Our target is cytochrome b5 from Flammeovirga. Its sequence, possibly just one domain of the protein, is: MEKITRSQLSLRNGQDKEEIWVAFEGKVYDMSNSRLWKNGKHYEHWAGQDLTPEMKDAPHTAFVFDKFDPIGELVD

The site is mostly loops, with some helix, and mixes hydrophobic side chains with histidines and charged residues. We approach it with this antibody Fv: VH: EVQLVESGGGLVQPGGSLRLSCAASGFDLLDYAIHWVRQAPGKGLEWVAYINTYFDITSYADSVKGRFTISADTSKNTAYLQMNSLRAEDTAVYYCAREPISMFAPHAYRLDYWGQGTLVTVSS VL: DIQMTQSPSSLSASVGDRVTITCRASQSISNYLAWYQQKPGKAPKLLIYSASRLQSGVPSRFSGSRSGTDFTLTISSLQPEDFATYYCQQFVSPFIYTFGQGTKVEIK

Backbone model:
Amino acid sequence: MEKITRSQLSLRNGQDKEEIWVAFEGKVYDMSNSRLWKNGKHYEHWAGQDLTPEMKDAPHTAFVFDKFDPIGELVD
Amino acid sequence: EVQLVESGGGLVQPGGSLRLSCAASGFDLLDYAIHWVRQAPGKGLEWVAYINTYFDITSYADSVKGRFTISADTSKNTAYLQMNSLRAEDTAVYYCAREPISMFAPHAYRLDYWGQGTLVTVSS
Amino acid sequence: DIQMTQSPSSLSASVGDRVTITCRASQSISNYLAWYQQKPGKAPKLLIYSASRLQSGVPSRFSGSRSGTDFTLTISSLQPEDFATYYCQQFVSPFIYTFGQGTKVEIK
């Protein structure tokens, strides 16, 4: 699995680069075709970040990522 | 203007079938999950079924599993509840309601708009 | 399944009263609880979500709180239009979204 640094992730926020990537529990996911992440934003949260703390309380979060293959592992 | 309009209710004999429709306007079913909630005359609210077309999830109350099927046609912006093997205890007003789809808990987990309901009466 | 127990089943109150309705979950549901108001012959209306967040357009006299598995809906000063039946609903995985049995608020 490809290794993705926090620097690489941070550019994929739909603004600096067109890609919209989000990290959750050590994995990186491509949300570029997601209806939820319009222009790199979903509610008050920007893509290009590790959003594990913000997402882990949502009961359906595990099922959300069941539909996606991670594109890499988040590393420092 | 957000609207949800239920239709397809009526009188049916036990063992019969009905299909309810929930026509949505003013929003996209790809952005909102749909619930069916029923209320028997003089009784409380009972959750029946759920469909989330974005996460590809459906779920059902135990009382209707195997008899009811929820579905959606996103091109018509309409959800459906197919009700088979109907019983007298299925007699109720059936509401559809929407839930915002979100990856973040504070912004989901609410039924923020409801239709007016459609009455289903199961009687001989 | 998660059971939601509302209390009281009904209450009588006067305009201006402070009204408190509780909903107890049979297990932890975090903040995943909504409150609804329903008037006779009408669809339910959302008041509170995420235990304490006020839905847009709902008067500020409505508030919600949580203590463990106990959830409270409070109407700080009851108005004539608040005589209705109130329901809680939980939103916990695996996608079973049960309601409490309801609390009817009647004119004293």

Every structure and binding outcome here is a computational prediction, with nothing measured in an assay. Binder residues carry H: or L: for the heavy or light chain, numbered sequentially along each, and target residues have no prefix.

At the start, CDR-H3 lies against W37, H42, Y43 and M55. The other heavy-chain loops meet R35, L36 and K67, while the light chain covers P59, H60 and F63. Each mutant is built on the best design so far, the incumbent.

## Mutant 1

We compute L:V92→W against the starting design, and binding comes out about flat, so we keep valine. In CDR-L3, valine only grazes P59, whereas tryptophan packs against it. But neighboring L:S93 loses its packing and hydrogen bond with P59, perhaps cancelling the gain.

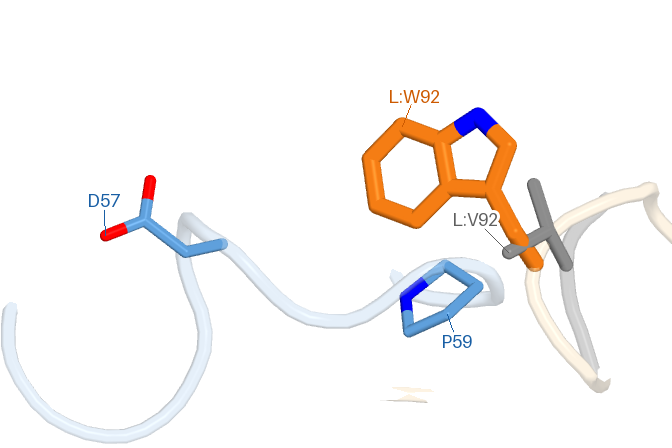
L:V92→W near D57 and P59, with the old side chain gray, the new one orange and target residues blue. These views use one predicted model apiece and draw its polar contacts as dashes; a bond that most other predictions lack is treated as absent in the text.

## Mutant 2

The H:H107→E/L:Y32→L variant roughly keeps its predicted affinity, and the incumbent stays. In CDR-H3, glutamate replaces a hydrogen bond to E44 with a like charge. In CDR-L1, leucine still touches P59 but cannot make tyrosine's hydrogen bond to the D57 backbone. New contacts from H:F55 may compensate.

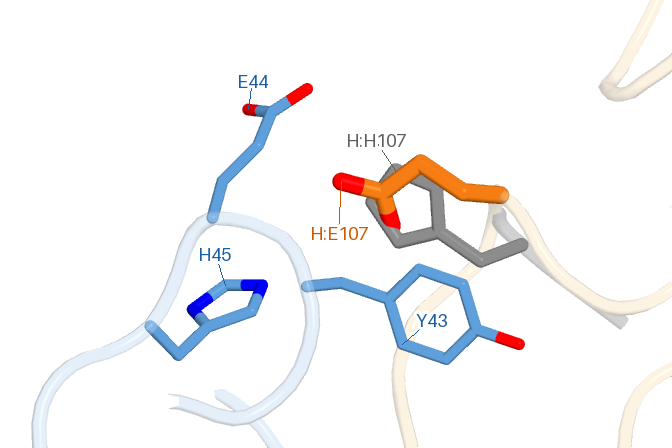
H:H107→E beside Y43, E44 and H45.

## Mutant 3

H:Y54→E/H:I101→L/L:V92→W is favorable for predicted binding, and all three mutations go forward. The CDR-H2 glutamate keeps tyrosine's hydrogen bond to S34 and adds one to the R35 backbone, a natural role for a carboxylate. H:L101 in CDR-H3 rests on L36 as isoleucine did. L:W92 packs against P59 and makes a backbone hydrogen bond with H60. Since tryptophan alone was neutral, the gain probably involves the heavy-chain mutations.

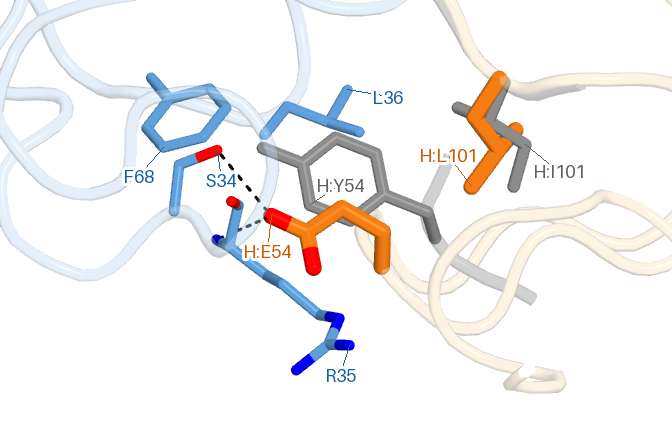
H:Y54→E/H:I101→L with S34, R35, L36 and F68.

## Mutant 4

Here's the takeaway for H:F104→H/H:A105→M: predicted binding deteriorates sharply. In the incumbent's CDR-H3, phenylalanine nestles among W37, H42, H45, E54 and M55, and alanine touches D57 and A58. The mutant cannot be placed reliably. A more polar ring may suit that pocket poorly, or methionine may crowd its neighbors.

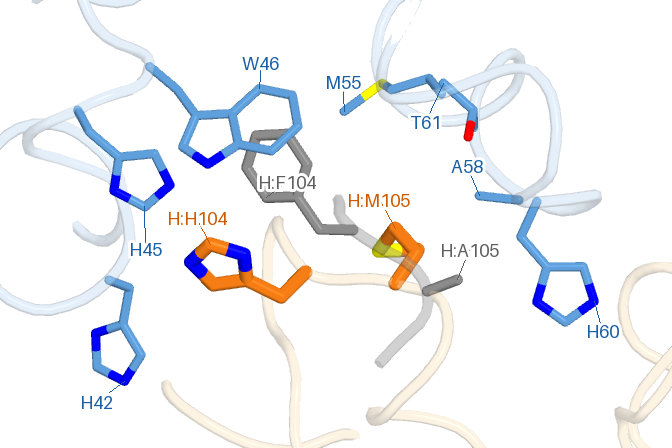
H:F104→H/H:A105→M amid H42, H45, M55, A58 and H60.

## Mutant 5

We compare H:F104→Y with the incumbent, and its modelled binding is far worse. Now position 104 is isolated, and one added hydroxyl leaves the pose uncertain. My inference is that the pocket has little room for it, or cannot repay the cost of burying a polar group.

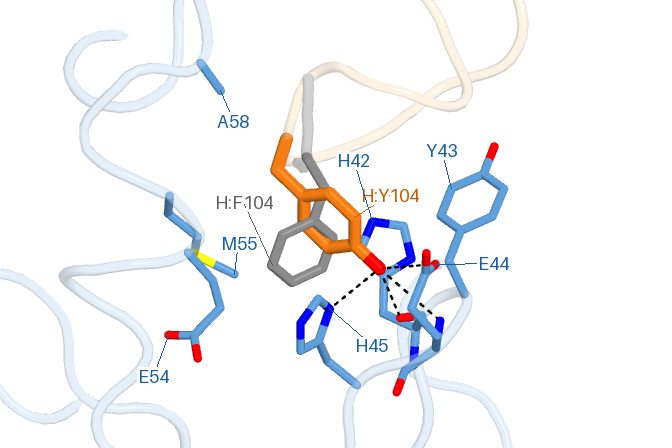
H:F104→Y with H42, H45, E54 and M55.

## Mutant 6

In the L:S30→R variant, the predicted interaction strengthens, giving us a new incumbent. Neither serine nor arginine holds a steady target contact from this CDR-L1 position, so the contacts here don't explain the gain.

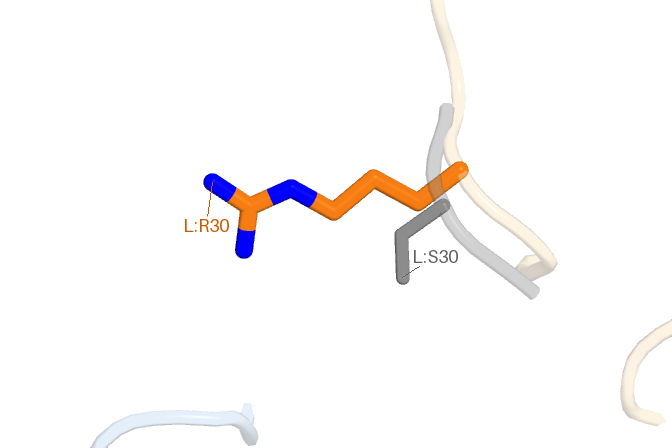
L:S30→R, with no target residue near enough to draw.

## Mutant 7

Computed against the incumbent, H:I57→V/H:Y109→G/L:F95→L is negative for binding. In CDR-H2, valine touches F63 where isoleucine touched V64 and K67. Glycine removes a CDR-H3 ring that lay across A58, P59 and H60, along with its hydrogen bond to the H60 backbone. In CDR-L3, leucine keeps F63 but loses H60. Light-chain backbone hydrogen bonds to H60 go too, so thinner coverage of that histidine is a plausible cause.

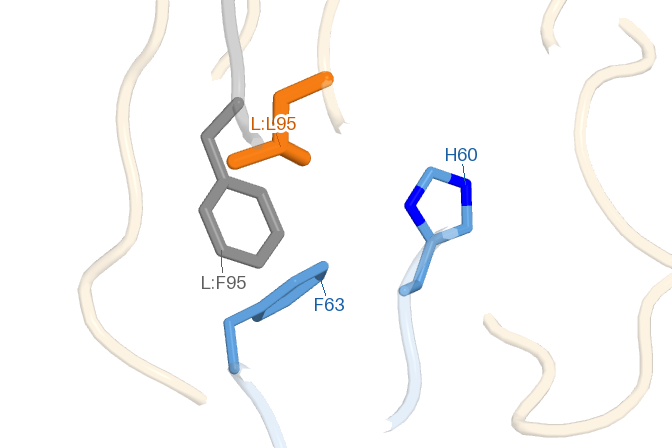
L:F95→L next to H60 and F63.

## Mutant 8

The H:L30→G/H:F55→W variant gains predicted affinity, and we keep both mutations. Glycine in CDR-H1 gives up most of leucine's contact with R35. Tryptophan in CDR-H2 meets the same L36, V64 and F68 as phenylalanine. The broader ring may cover that hydrophobic patch better, or glycine may relax its loop; we cannot separate the two.

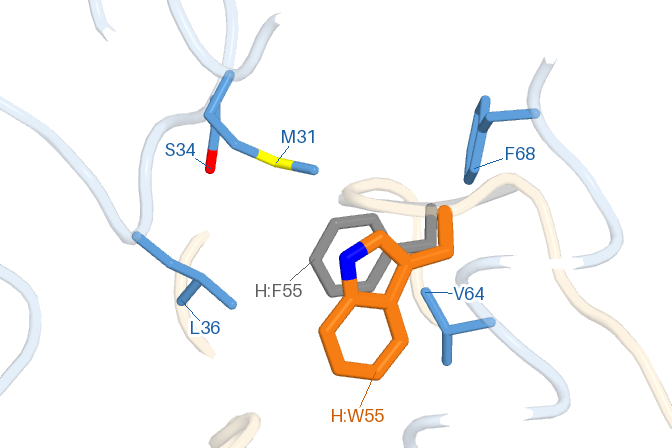
H:F55→W among M31, S34, L36, V64 and F68.

## Mutant 9

H:P100→D/H:P106→E is favorable for computed binding and becomes the incumbent. Aspartate, like proline before it, only brushes Y43. Position 106, previously out of contact, now puts a negative charge near E44, which should hardly help. Perhaps removing the prolines lets CDR-H3 settle differently: H:L101 and H:S102 gain backbone hydrogen bonds to Y43 and H60, respectively, though some packing on D57 and A58 is lost.

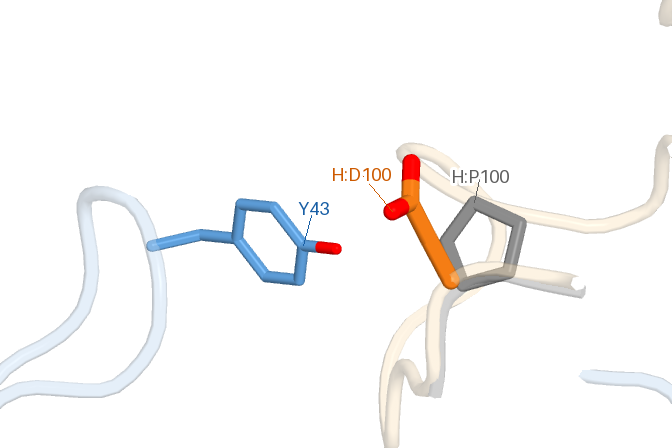
H:P100→D near Y43.

## Mutant 10

The takeaway for H:H107→G/L:R30→S/L:W92→Y is that predicted binding falls steeply. Glycine loses histidine's packing on Y43 and E44 and its hydrogen bond to E44. L:R30 by now forms a salt bridge with D57, which serine cannot replace. Tyrosine scarcely reaches P59, where tryptophan packed. Any of these losses could contribute.

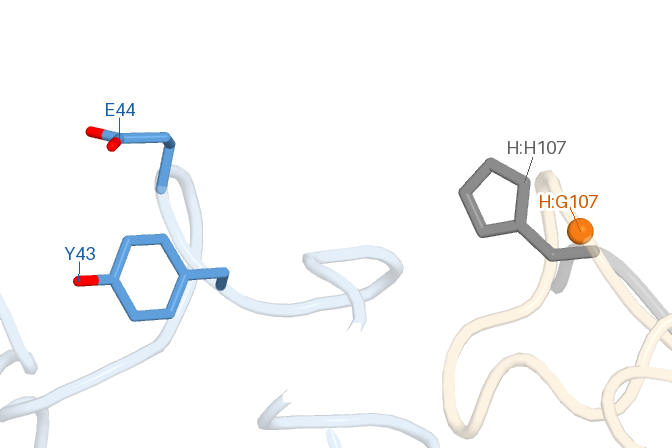
H:H107→G beside Y43 and E44.

## Mutant 11

Set against the incumbent, H:F104→E/H:Y109→T is predicted to bind far worse. We remove the ring in the W37 and M55 pocket and the ring on P59, and no dependable pose emerges. Burying a carboxylate near E54 would likely be costly, consistent with the other polar replacements of H:F104, though threonine may share the blame.

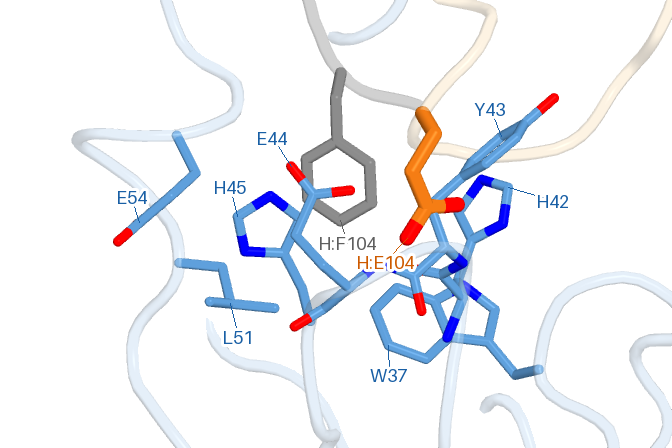
H:F104→E laid onto the earlier design's pose, with W37, H42, H45, L51 and E54.

## Mutant 12

With H:L101→Y/L:F95→Y, the modelled interaction is greatly weakened. The light-chain tyrosine preserves phenylalanine's contacts with H60 and F63. The heavy-chain tyrosine loses leucine's packing on L36 and its backbone hydrogen bond to Y43, and H:S102 loses its bond to H60. That points toward a disturbed CDR-H3, without clearing the light-chain mutation.

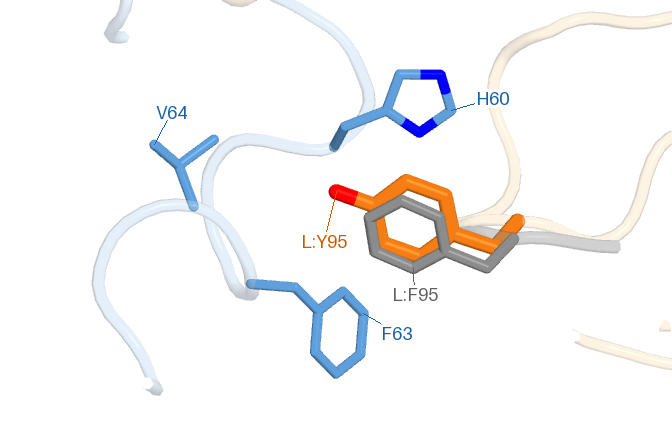
L:F95→Y with H60, F63 and V64.

## Mutant 13

We compute H:L101→Y/H:Y109→H/L:R30→F, and the outcome is strongly negative for binding. This time H:Y101 does reach L36, and histidine retains contact with P59. Yet the same backbone hydrogen bonds to Y43 and H60 vanish, hinting that tyrosine at 101 displaces the loop. Phenylalanine also forfeits the salt bridge to D57.

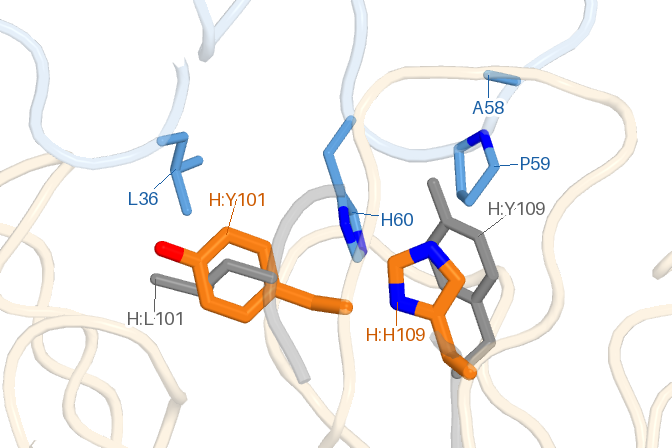
H:L101→Y/H:Y109→H with L36, A58, P59 and H60.

## Mutant 14

The H:Y109→F variant loses a great deal of predicted affinity. The ring still touches P59 and even adds H60, so the contacts offer no explanation. Only the hydroxyl is missing. This tyrosine hydrogen-bonds to H60 in earlier designs, suggesting a polar role, although the incumbent shows no such bond.

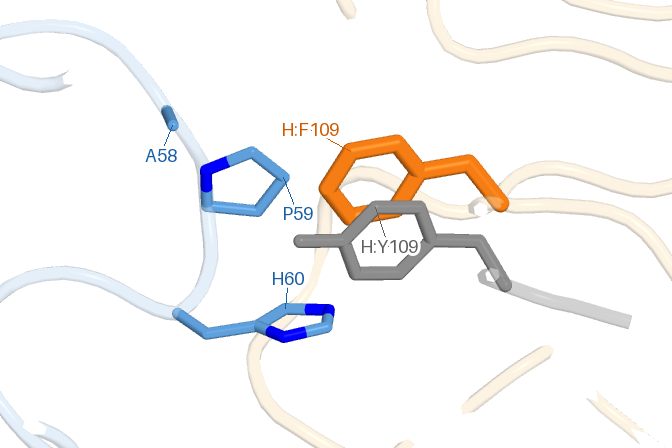
H:Y109→F beside A58, P59 and H60.

## Mutant 15

H:G30→Y is highly unfavorable for predicted binding. Tyrosine packs against R35, as the original leucine did, while glycine hardly touches it. So added contact need not help. Bulk here may disturb how R35 meets H:D28 and H:D31, or the loop may prefer glycine's flexibility.

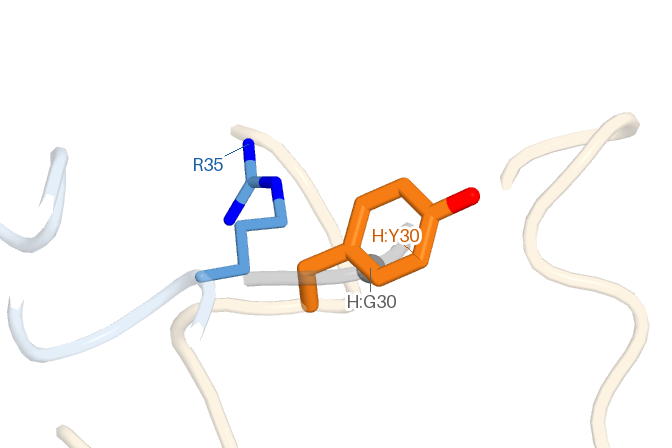
H:G30→Y next to R35.

## Mutant 16

Here's the takeaway for H:E54→D/H:Y109→R: computed binding drops sharply. Aspartate, though shorter, preserves glutamate's contacts with S34, R35 and L36. Arginine leaves P59 to pack against and hydrogen-bond with H60. I suspect the lost tyrosine, since aromatic rings sit well on proline, but aspartate is never tested alone.

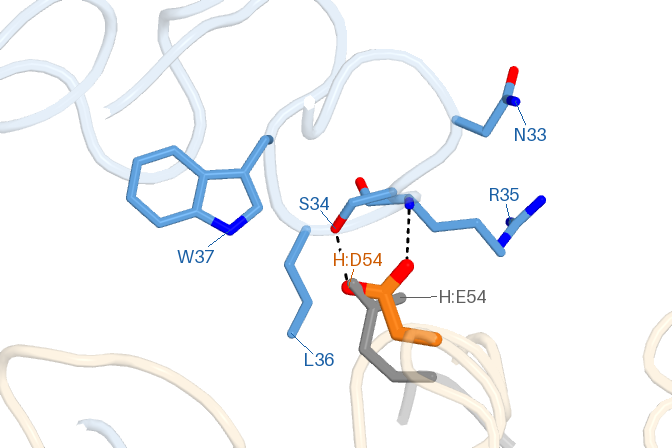
H:E54→D along N33, S34, R35, L36 and W37.

## Mutant 17

We weigh H:S102→L/L:R30→V against the incumbent, and its predicted binding is much worse. The CDR-H3 serine sits against Y43 and makes a backbone hydrogen bond to H60, while arginine pairs with D57. With no trustworthy pose for the mutant, we can only infer that leucine's bulk, the lost charge, or both are responsible.

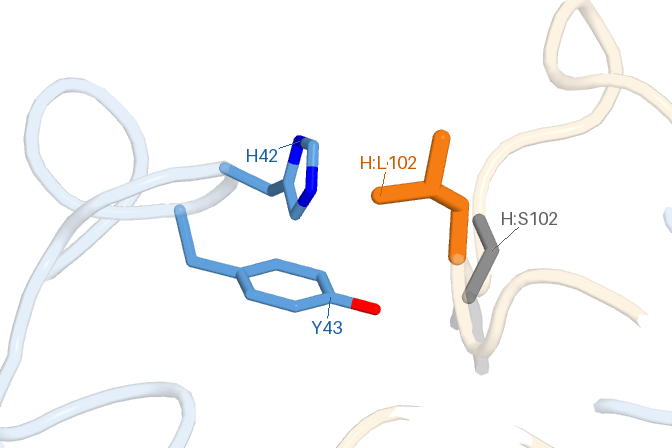
H:S102→L near H42 and Y43.

## What this target wants

The best design is mutant 9, predicted to bind far better than the start. It carries H:L30→G/H:Y54→E/H:F55→W/H:P100→D/H:I101→L/H:P106→E and L:S30→R/L:V92→W.

Its sequence is: VH: EVQLVESGGGLVQPGGSLRLSCAASGFDLGDYAIHWVRQAPGKGLEWVAYINTEWDITSYADSVKGRFTISADTSKNTAYLQMNSLRAEDTAVYYCAREDLSMFAEHAYRLDYWGQGTLVTVSS VL: DIQMTQSPSSLSASVGDRVTITCRASQSIRNYLAWYQQKPGKAPKLLIYSASRLQSGVPSRFSGSRSGTDFTLTISSLQPEDFATYYCQQFWSPFIYTFGQGTKVEIK

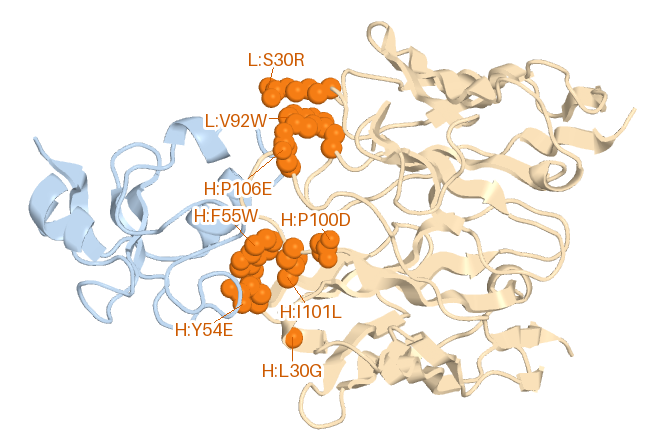
The final complex, with the target pale blue, the binder pale orange and side chains changed from the start as orange spheres.

The predictions favor an interface centered on CDR-H3. The clearest preferences are phenylalanine at H:104, in the pocket around W37, H42 and M55, and tyrosine at H:109, against P59. H:M103, never varied, packs alongside. Combined mutations also support leucine at H:101, a small serine at H:102, histidine at H:107 facing E44, and acidic residues in place of the prolines at H:100 and H:106.

Around that core, they favor glycine at H:30 and arginine at L:30, within reach of D57. With less certainty, they favor glutamate at H:54 for S34 and the R35 backbone, tryptophan at H:55 over L36, V64 and F68, and aromatic cover from L:W92 and L:F95 across P59, H60 and F63.

They argue against polar replacements at H:104, bulky residues at H:30 or H:102, tyrosine at H:101, and giving up the tyrosine at H:109, even for phenylalanine.